The target is a DUF3052 family protein from Nocardia, or possibly one domain of it, and the binder is a nanobody of 119 residues.

Target sequence: MPVDWVVSAVERFGFARGQLVREIGCADDADREVRGRVEAITGRSLTGSGGHRCPDGLLVWLRAGEGDPVQVLLGCGEAMTARSRLWVLTPKVDRPGHLDPLAVVDAAGRAGLHRVGRVDVFDDWNATGLRLFRGQR

Starting nanobody: QVQLVESGGGLVQAGGSLRLSCGASGTTISSYYMGWYRQASGKQRELVASINSDGRTNYADSVKGRFTISRDNAKNTVYLQMNSLKPEDTAVYYCKARQLSGATYSQYWGQGTQVTVSS

In silico complex, binder last:
Amino acid sequence: MPVDWVVSAVERFGFARGQLVREIGCADDADREVRGRVEAITGRSLTGSGGHRCPDGLLVWLRAGEGDPVQVLLGCGEAMTARSRLWVLTPKVDRPGHLDPLAVVDAAGRAGLHRVGRVDVFDDWNATGLRLFRGQR
Amino acid sequence: QVQLVESGGGLVQAGGSLRLSCGASGTTISSYYMGWYRQASGKQRELVASINSDGRTNYADSVKGRFTISRDNAKNTVYLQMNSLKPEDTAVYYCKARQLSGATYSQYWGQGTQVTVSS
């Protein structure tokens, strides 16, 4: 197995060295390789909900039945700037807590965010990239 | 403050049954994911069964057909019915609650209850 296979998937998240990434919803089912690679790319630890007020990015583990997607994404948007990158990780179709990525995109539109990317992340998770609409207040 | 308290653990013969309870205080669990986890001596903690706020359940392969998770939101309690117990089920069993409300993530663990299955 190539050493960099995890890095190439997570590199598509667009995080960079020195950036601060807030993590929301990390639990026992979170993919440790994804988390480790984000930290390796940025050179910084992921911060929890009480972290820095203006993170460069957010990494959110979102599962069906564990929060209203629109309300979650509204909350994330409050911490974002136009330059912030938000990645929402949702369990794949055959995993507990499965949430269709199209439902994430629909909720994002209602929360003032739009989809900028999608990454198939390892065995268990899909990732959906979101940003604030330009001109958003 | 939110607290989860497990009960119902003990010593039981192989093939027997136990029912674990997890009573919650300091919050109402109706909007929470609730899970039962177990940790055998020298092993990592593993998910046994979970039930989300909409009632959908999930089970580890090793317990499917033998264990049933349920919730009673009126009693603020989650249960794990364990039937056809095997020595391999011996572990400390933990209750977990978690919720993502807006961008606020909360998770809570109980203190655990010992289940010992003798052959």

The site on the target combines strand residues such as Ile24, a helical stretch from Gln71 to Cys76, and loops comprising Gly25 to Asp28, Ser49, Arg63 to Gly67, and Pro96. The starting nanobody met the Gly65 and Glu66 region with CDR1 and CDR2, laid CDR3 across the site, and reached the target's Asp28 with framework Tyr37. Numbering is sequential along each chain rather than by an antibody scheme, and all replacements are in the nanobody. The structures and binding effects are computational predictions that would need testing in the laboratory.

The first mutant, Leu100Ile + Tyr105Ser + Ser106Tyr in CDR3, had much higher predicted affinity than the start and became the best design so far. Ile100 kept leucine's contacts with the target's Ile24 and Val72, adding one with Gly25 and a main-chain hydrogen bond to Glu66. Ser105 traded the ring's contacts with target Gly25 and Cys26 for hydrogen bonds to Gly25 and Ser49, and the nanobody's Ala103 reached target Cys76. Position 106 made no lasting contact either way. The loop seemed better seated, though no single replacement could be credited.

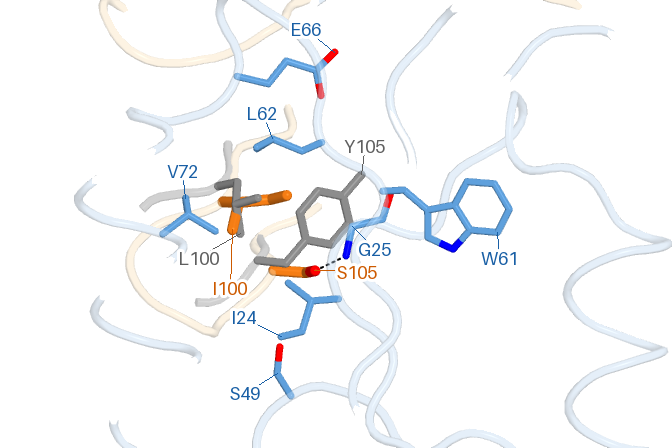
Leu100Ile and Tyr105Ser near target Ile24, Gly25, Ser49, Glu66 and Val72, with old side chains gray, new ones orange and target residues blue. These views use one predicted model apiece and draw its polar contacts as dashes; the description keeps to bonds found in a majority of the models.

Ser53Thr, in CDR2, was predicted to impair binding severely. Serine had hydrogen-bonded to the backbone of the target's Gly65 through both its hydroxyl and its main chain, and threonine kept only the side-chain bond. The extra methyl may have hindered a close approach.

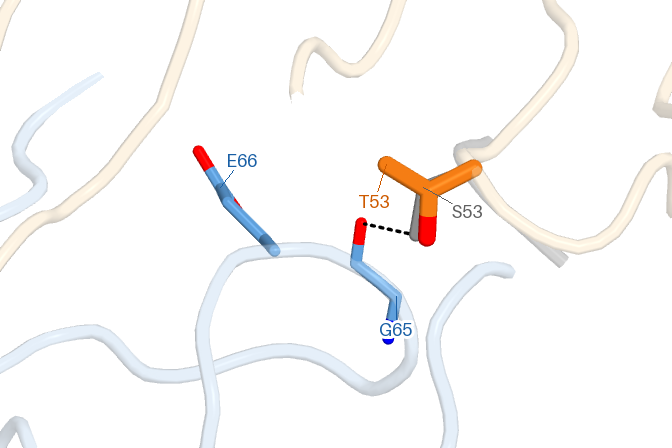
Ser53Thr beside target Gly65 and Glu66.

With Ile100Tyr the modelled interaction got much weaker, and the nanobody could no longer be placed reliably. Isoleucine had rested against the target's Ile24, Gly25 and Val72, a spot that probably suits a compact aliphatic group better than a long ring with a polar tip.

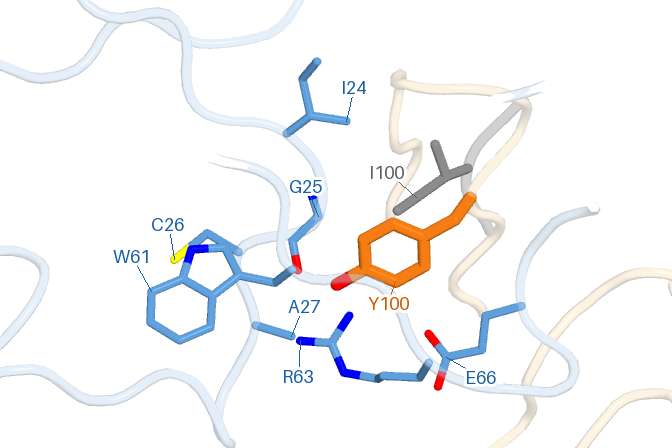
Ile100Tyr, laid onto the earlier pose, near target Ile24, Gly25, Trp61 and Glu66.

The predicted effect of Lys96Leu + Arg98Ala + Gln99Lys, in CDR3, was strongly negative, and the binding mode became uncertain. Lys96 had formed a salt bridge with the target's Asp28, and Arg98 with Asp28, Asp29 and Glu66, while Gln99 only grazed Glu66. Stripping charge from the positions facing these carboxylates was a likely cause, and the new lysine did not make up for it.

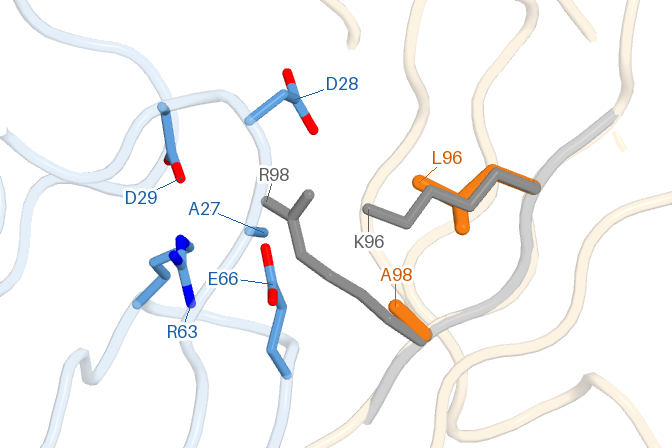
Arg98Ala and Lys96Leu, laid onto the earlier pose, near target Asp28, Asp29, Arg63 and Glu66.

Arg98Tyr alone was also expected to reduce affinity sharply, leaving no dependable model of the complex. Arginine had lain along the target's Ala27 and Arg63 while pairing with the acids. Tyrosine offers bulk but no charge, which suggested that the salt bridges outweighed any repulsion from Arg63.

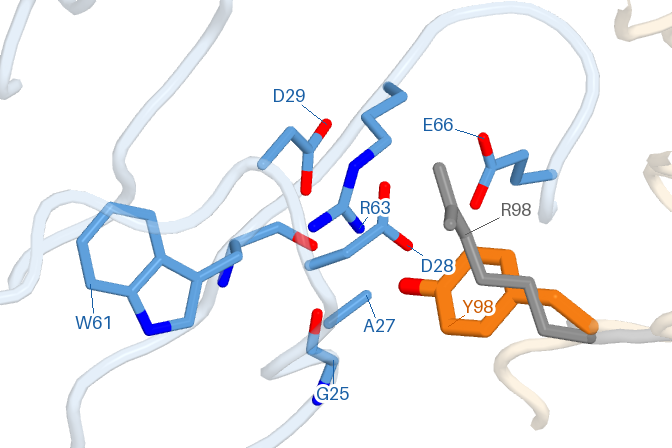
Arg98Tyr, laid onto the earlier pose, among target Ala27, Asp28, Asp29, Arg63 and Glu66.

For Asn58Tyr + Ser101Glu + Thr104Ile, predicted affinity was lower. Tyr58 in CDR2 still touched the target's Pro96, and Ile104 in CDR3 still touched Ser49, so the larger side chains found no new partners. Glu101 lost serine's hydrogen bond to target Gln71 and brought negative charge toward an already acidic site, but its share of the loss could not be separated.

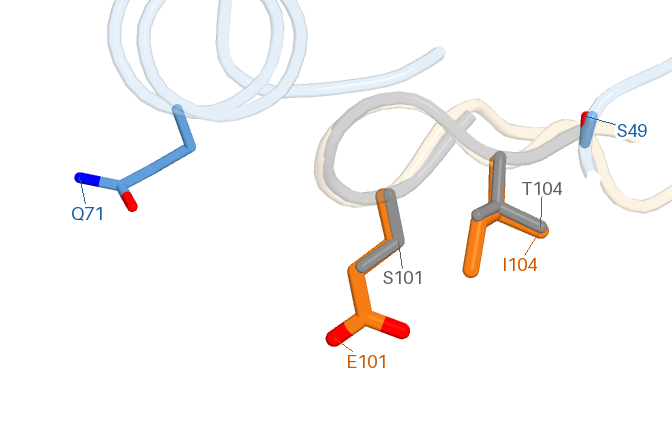
Thr104Ile and Ser101Glu with target Ser49 and Gln71.

Asp54Leu, in CDR2, was predicted to improve binding and was carried forward. Aspartate had made no persistent contact, whereas leucine settled against the target's Gly65. A glycine leaves backbone exposed for a nonpolar group to cover, and removing an acid near target Glu66 may also have helped. The gain came even though the nanobody's Ser105 lost its hydrogen bond to target Gly25.

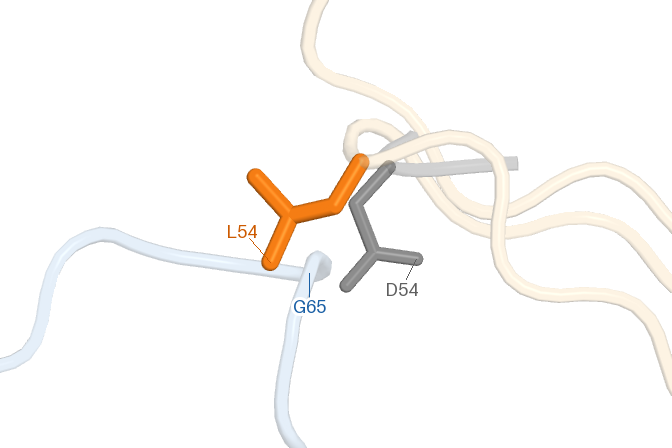
Asp54Leu next to target Gly65.

Arg98Ile made the modelled interaction far weaker, with no trustworthy placement of the nanobody. In the best design so far, this arginine paired with the target's Asp28 and Glu66. A short, branched hydrocarbon can supply neither its reach nor its charge.

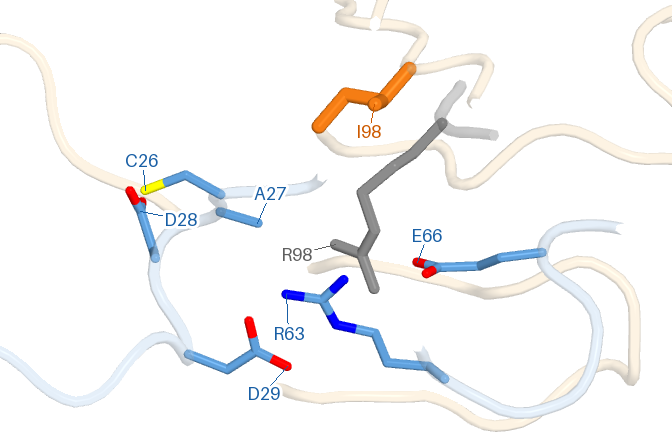
Arg98Ile near target Ala27, Asp28, Arg63 and Glu66.

Tyr32Thr + Asn52Arg + Ser105Leu, spanning all three CDRs, had a large negative predicted effect and left the complex poorly defined. Tyr32 had only brushed the target's Gly65, but Asn52 had touched it and hydrogen-bonded to the backbone of Ala64, while Ser105 had contacted Ile24 and Ser49. Larger side chains at either of these close-fitting positions could have crowded the interface.

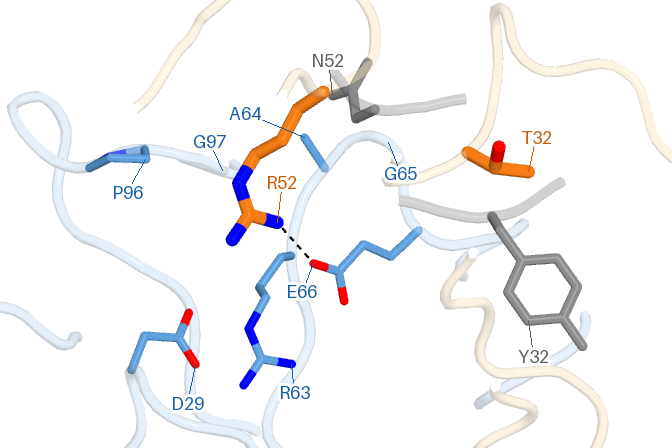
Asn52Arg and Tyr32Thr near target Arg63, Ala64, Gly65 and Glu66.

Tyr33Trp, in CDR1, was expected to enhance affinity and joined the best design so far. Both rings lay against the target's Glu66, and the broader indole may cover that side chain more fully. The contacts alone did not explain the gain, since the nanobody's Lys96 and Arg98 lost their salt bridges to target Asp28. Arg98 kept its pairing with Glu66.

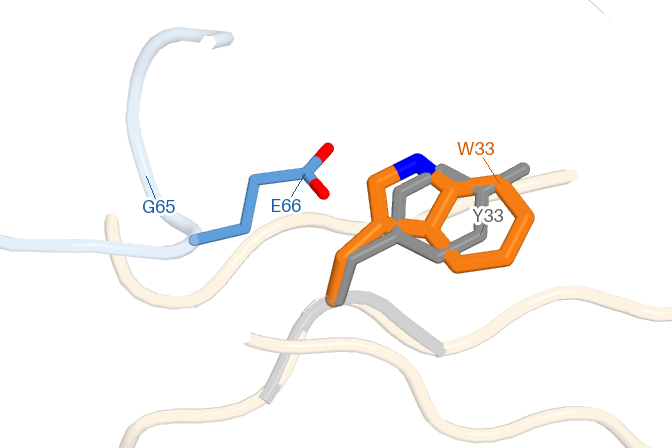
Tyr33Trp beside target Gly65 and Glu66.

Ser101His left predicted affinity essentially unchanged and was not kept. Histidine gave up the hydrogen bond to the target's Gln71 and found no other regular partner, so that bond appeared to be worth little.

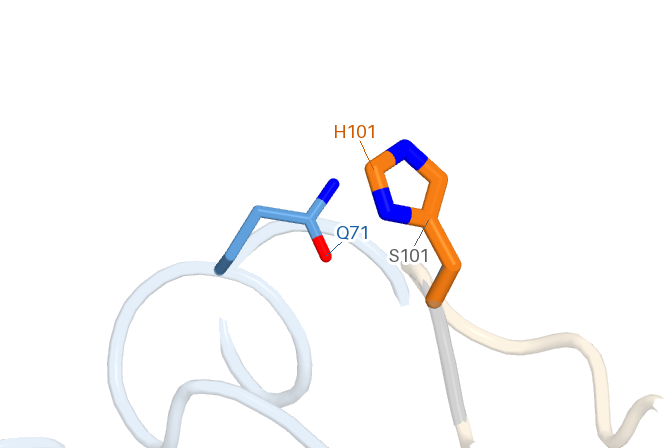
Ser101His with target Gln71.

Ser53Pro + Leu54Phe + Ser105Asp was predicted to impair binding greatly, and no convincing arrangement of the complex emerged. Proline has neither the hydroxyl nor the amide hydrogen that serine could offer the target's Gly65. Phenylalanine added bulk at the same spot, and aspartate put a charge where Ser105 had touched the target's hydrophobic Ile24. Any of these could have contributed.

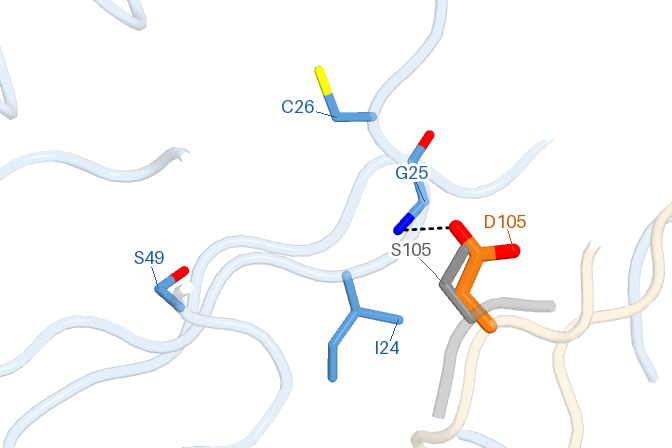
Ser105Asp near target Ile24, Gly25, Cys26 and Ser49.

The predicted effect of Ser101Leu was neutral, so serine stayed. Leucine only skimmed the target's Gln71, while the nanobody's Arg98 gained some packing against target Glu66. Like histidine, it pointed to a tolerant position at the edge of the interface.

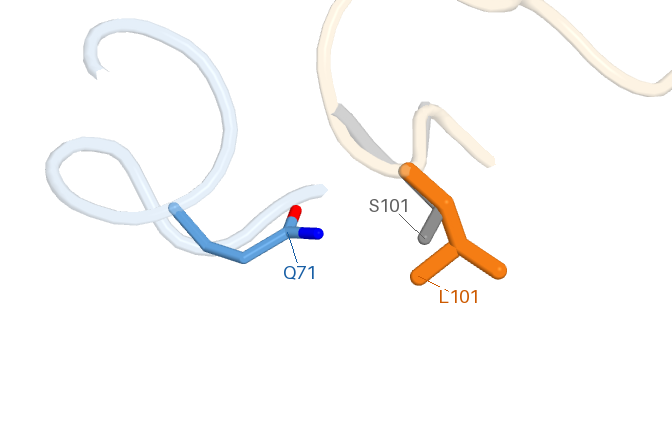
Ser101Leu with target Gln71.

With Asn52Asp + Leu54Asn + Gln107Ala, predicted affinity was much lower. Asp52 still touched the target's Gly65 but lost the hydrogen bond to Ala64, plausibly because a carboxylate cannot donate one to a backbone carbonyl. Asn54 made only glancing contact with Gly65, and Ala107 in CDR3 lost glutamine's bond to the backbone of target Cys26. The return of the bond from Ser105 to target Gly25 did not compensate.

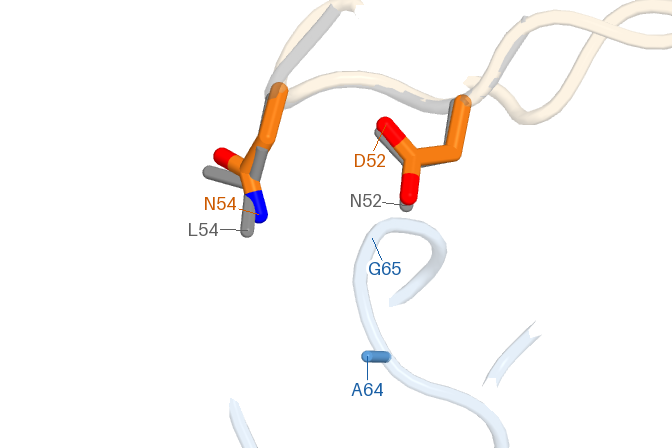
Asn52Asp and Leu54Asn beside target Ala64 and Gly65.

The modelled interaction also got far weaker with Ser53Leu. Leucine kept the main-chain bond to the target's Gly65 and touched Glu66, but the hydroxyl's bond was gone, as was the main-chain bond from Ile100 to target Glu66. Lys96 and Ser105 regained their links to target Asp28 and Gly25, to no avail. Taken with threonine, this suggested that position 53 needs both a hydroxyl and very little bulk.

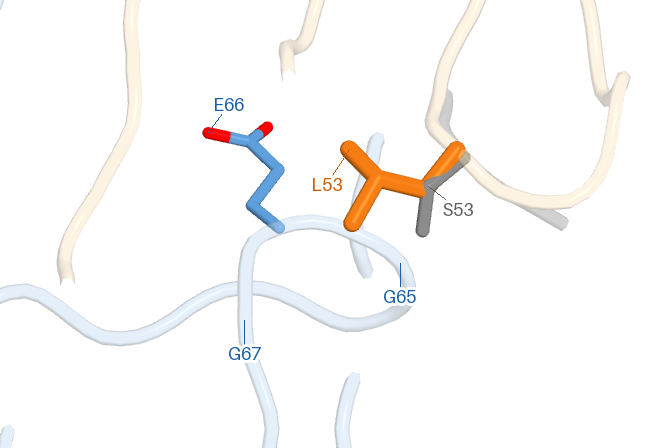
Ser53Leu against target Gly65, Glu66 and Gly67.

Ser31Asn + Tyr32Thr + Arg98Thr was expected to reduce affinity heavily, and the nanobody's position was again unresolved. The original CDR1 residues had only lightly touched the target's Gly65 and Glu66 region. Losing the salt bridge from Arg98 to Glu66 was the likeliest cause, given the earlier single replacements of that arginine.

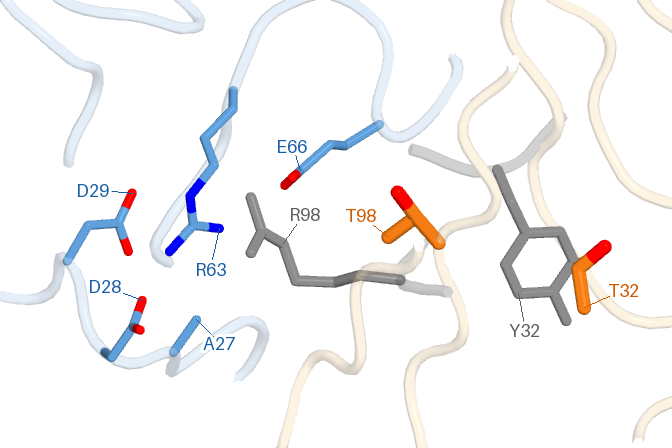
Arg98Thr and Tyr32Thr near target Ala27, Asp28, Arg63 and Glu66.

Arg98Tyr, now in a design carrying Leu54 and Trp33, again had a strongly negative predicted effect. This time the complex could be modelled: the ring touched the target's Glu66, but the salt bridge and the contacts with Ala27 and Arg63 were lost. The nanobody's Tyr37 let go of target Asp28, and Ile100 of Gly25, although Ser105 recovered its bond to Gly25. Arginine thus seemed to hold neighbouring contacts in place as well as making its own.

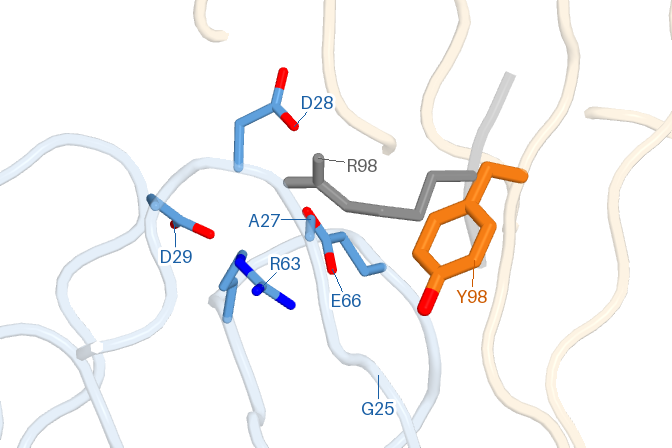
Arg98Tyr among target Gly25, Ala27, Asp28, Arg63 and Glu66.

Gln99Phe, in CDR3, made no appreciable difference to predicted affinity and was not retained. Where glutamine had grazed the target's Glu66, the ring lay against Glu66 and Gly67, and Arg98 also packed against Glu66. Why the added contact brought no benefit was unclear.

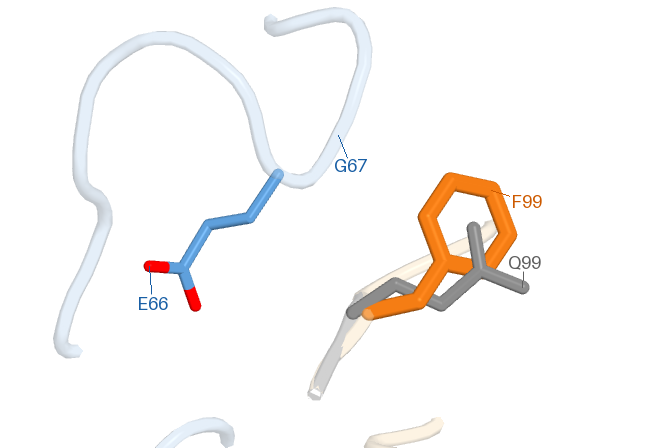
Gln99Phe beside target Glu66 and Gly67.

The best design overall was Tyr33Trp + Asp54Leu + Leu100Ile + Tyr105Ser + Ser106Tyr, with a confidently modelled interface and much higher predicted affinity than the start.

Final nanobody: QVQLVESGGGLVQAGGSLRLSCGASGTTISSYWMGWYRQASGKQRELVASINSLGRTNYADSVKGRFTISRDNAKNTVYLQMNSLKPEDTAVYYCKARQISGATSYQYWGQGTQVTVSS

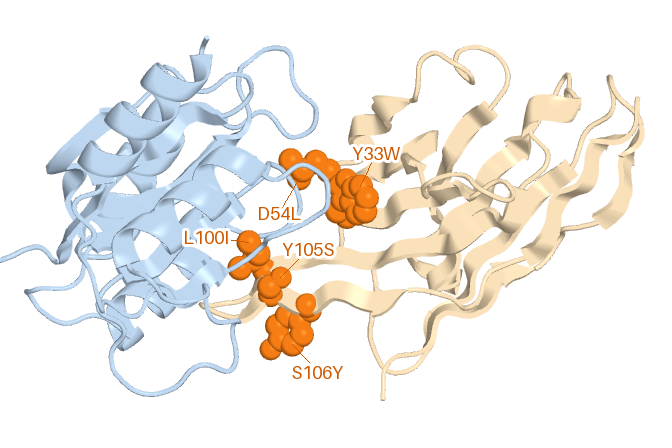
The whole final complex, with the target pale blue, the nanobody pale orange and the side chains that differ from the start as orange spheres.

The predictions favor a binder that closely grips the target's loop from Ala64 to Glu66. That means arginine at nanobody position 98 to pair with Glu66, tryptophan at 33 to lie against it, serine at 53 to hydrogen-bond to Gly65, and leucine at 54 to cover that glycine. They also favor a compact aliphatic residue at 100, here isoleucine, against the target's Ile24, Gly25 and Val72. Asn52, Ser105 and Gln107 supplied further hydrogen bonds, though they were changed only in combinations, and Tyr37, which bonded to target Asp28, was never varied.

The changes the models argue against are an uncharged residue at 98, anything bulkier than serine at 53, and tyrosine at 100. Added acidic residues appeared only in mutants with lower predicted affinity, though never on their own. Positions 99 and 101 accepted larger side chains without predicted gain, and the salt bridges to target Asp28 appeared dispensable while Arg98 still paired with Glu66.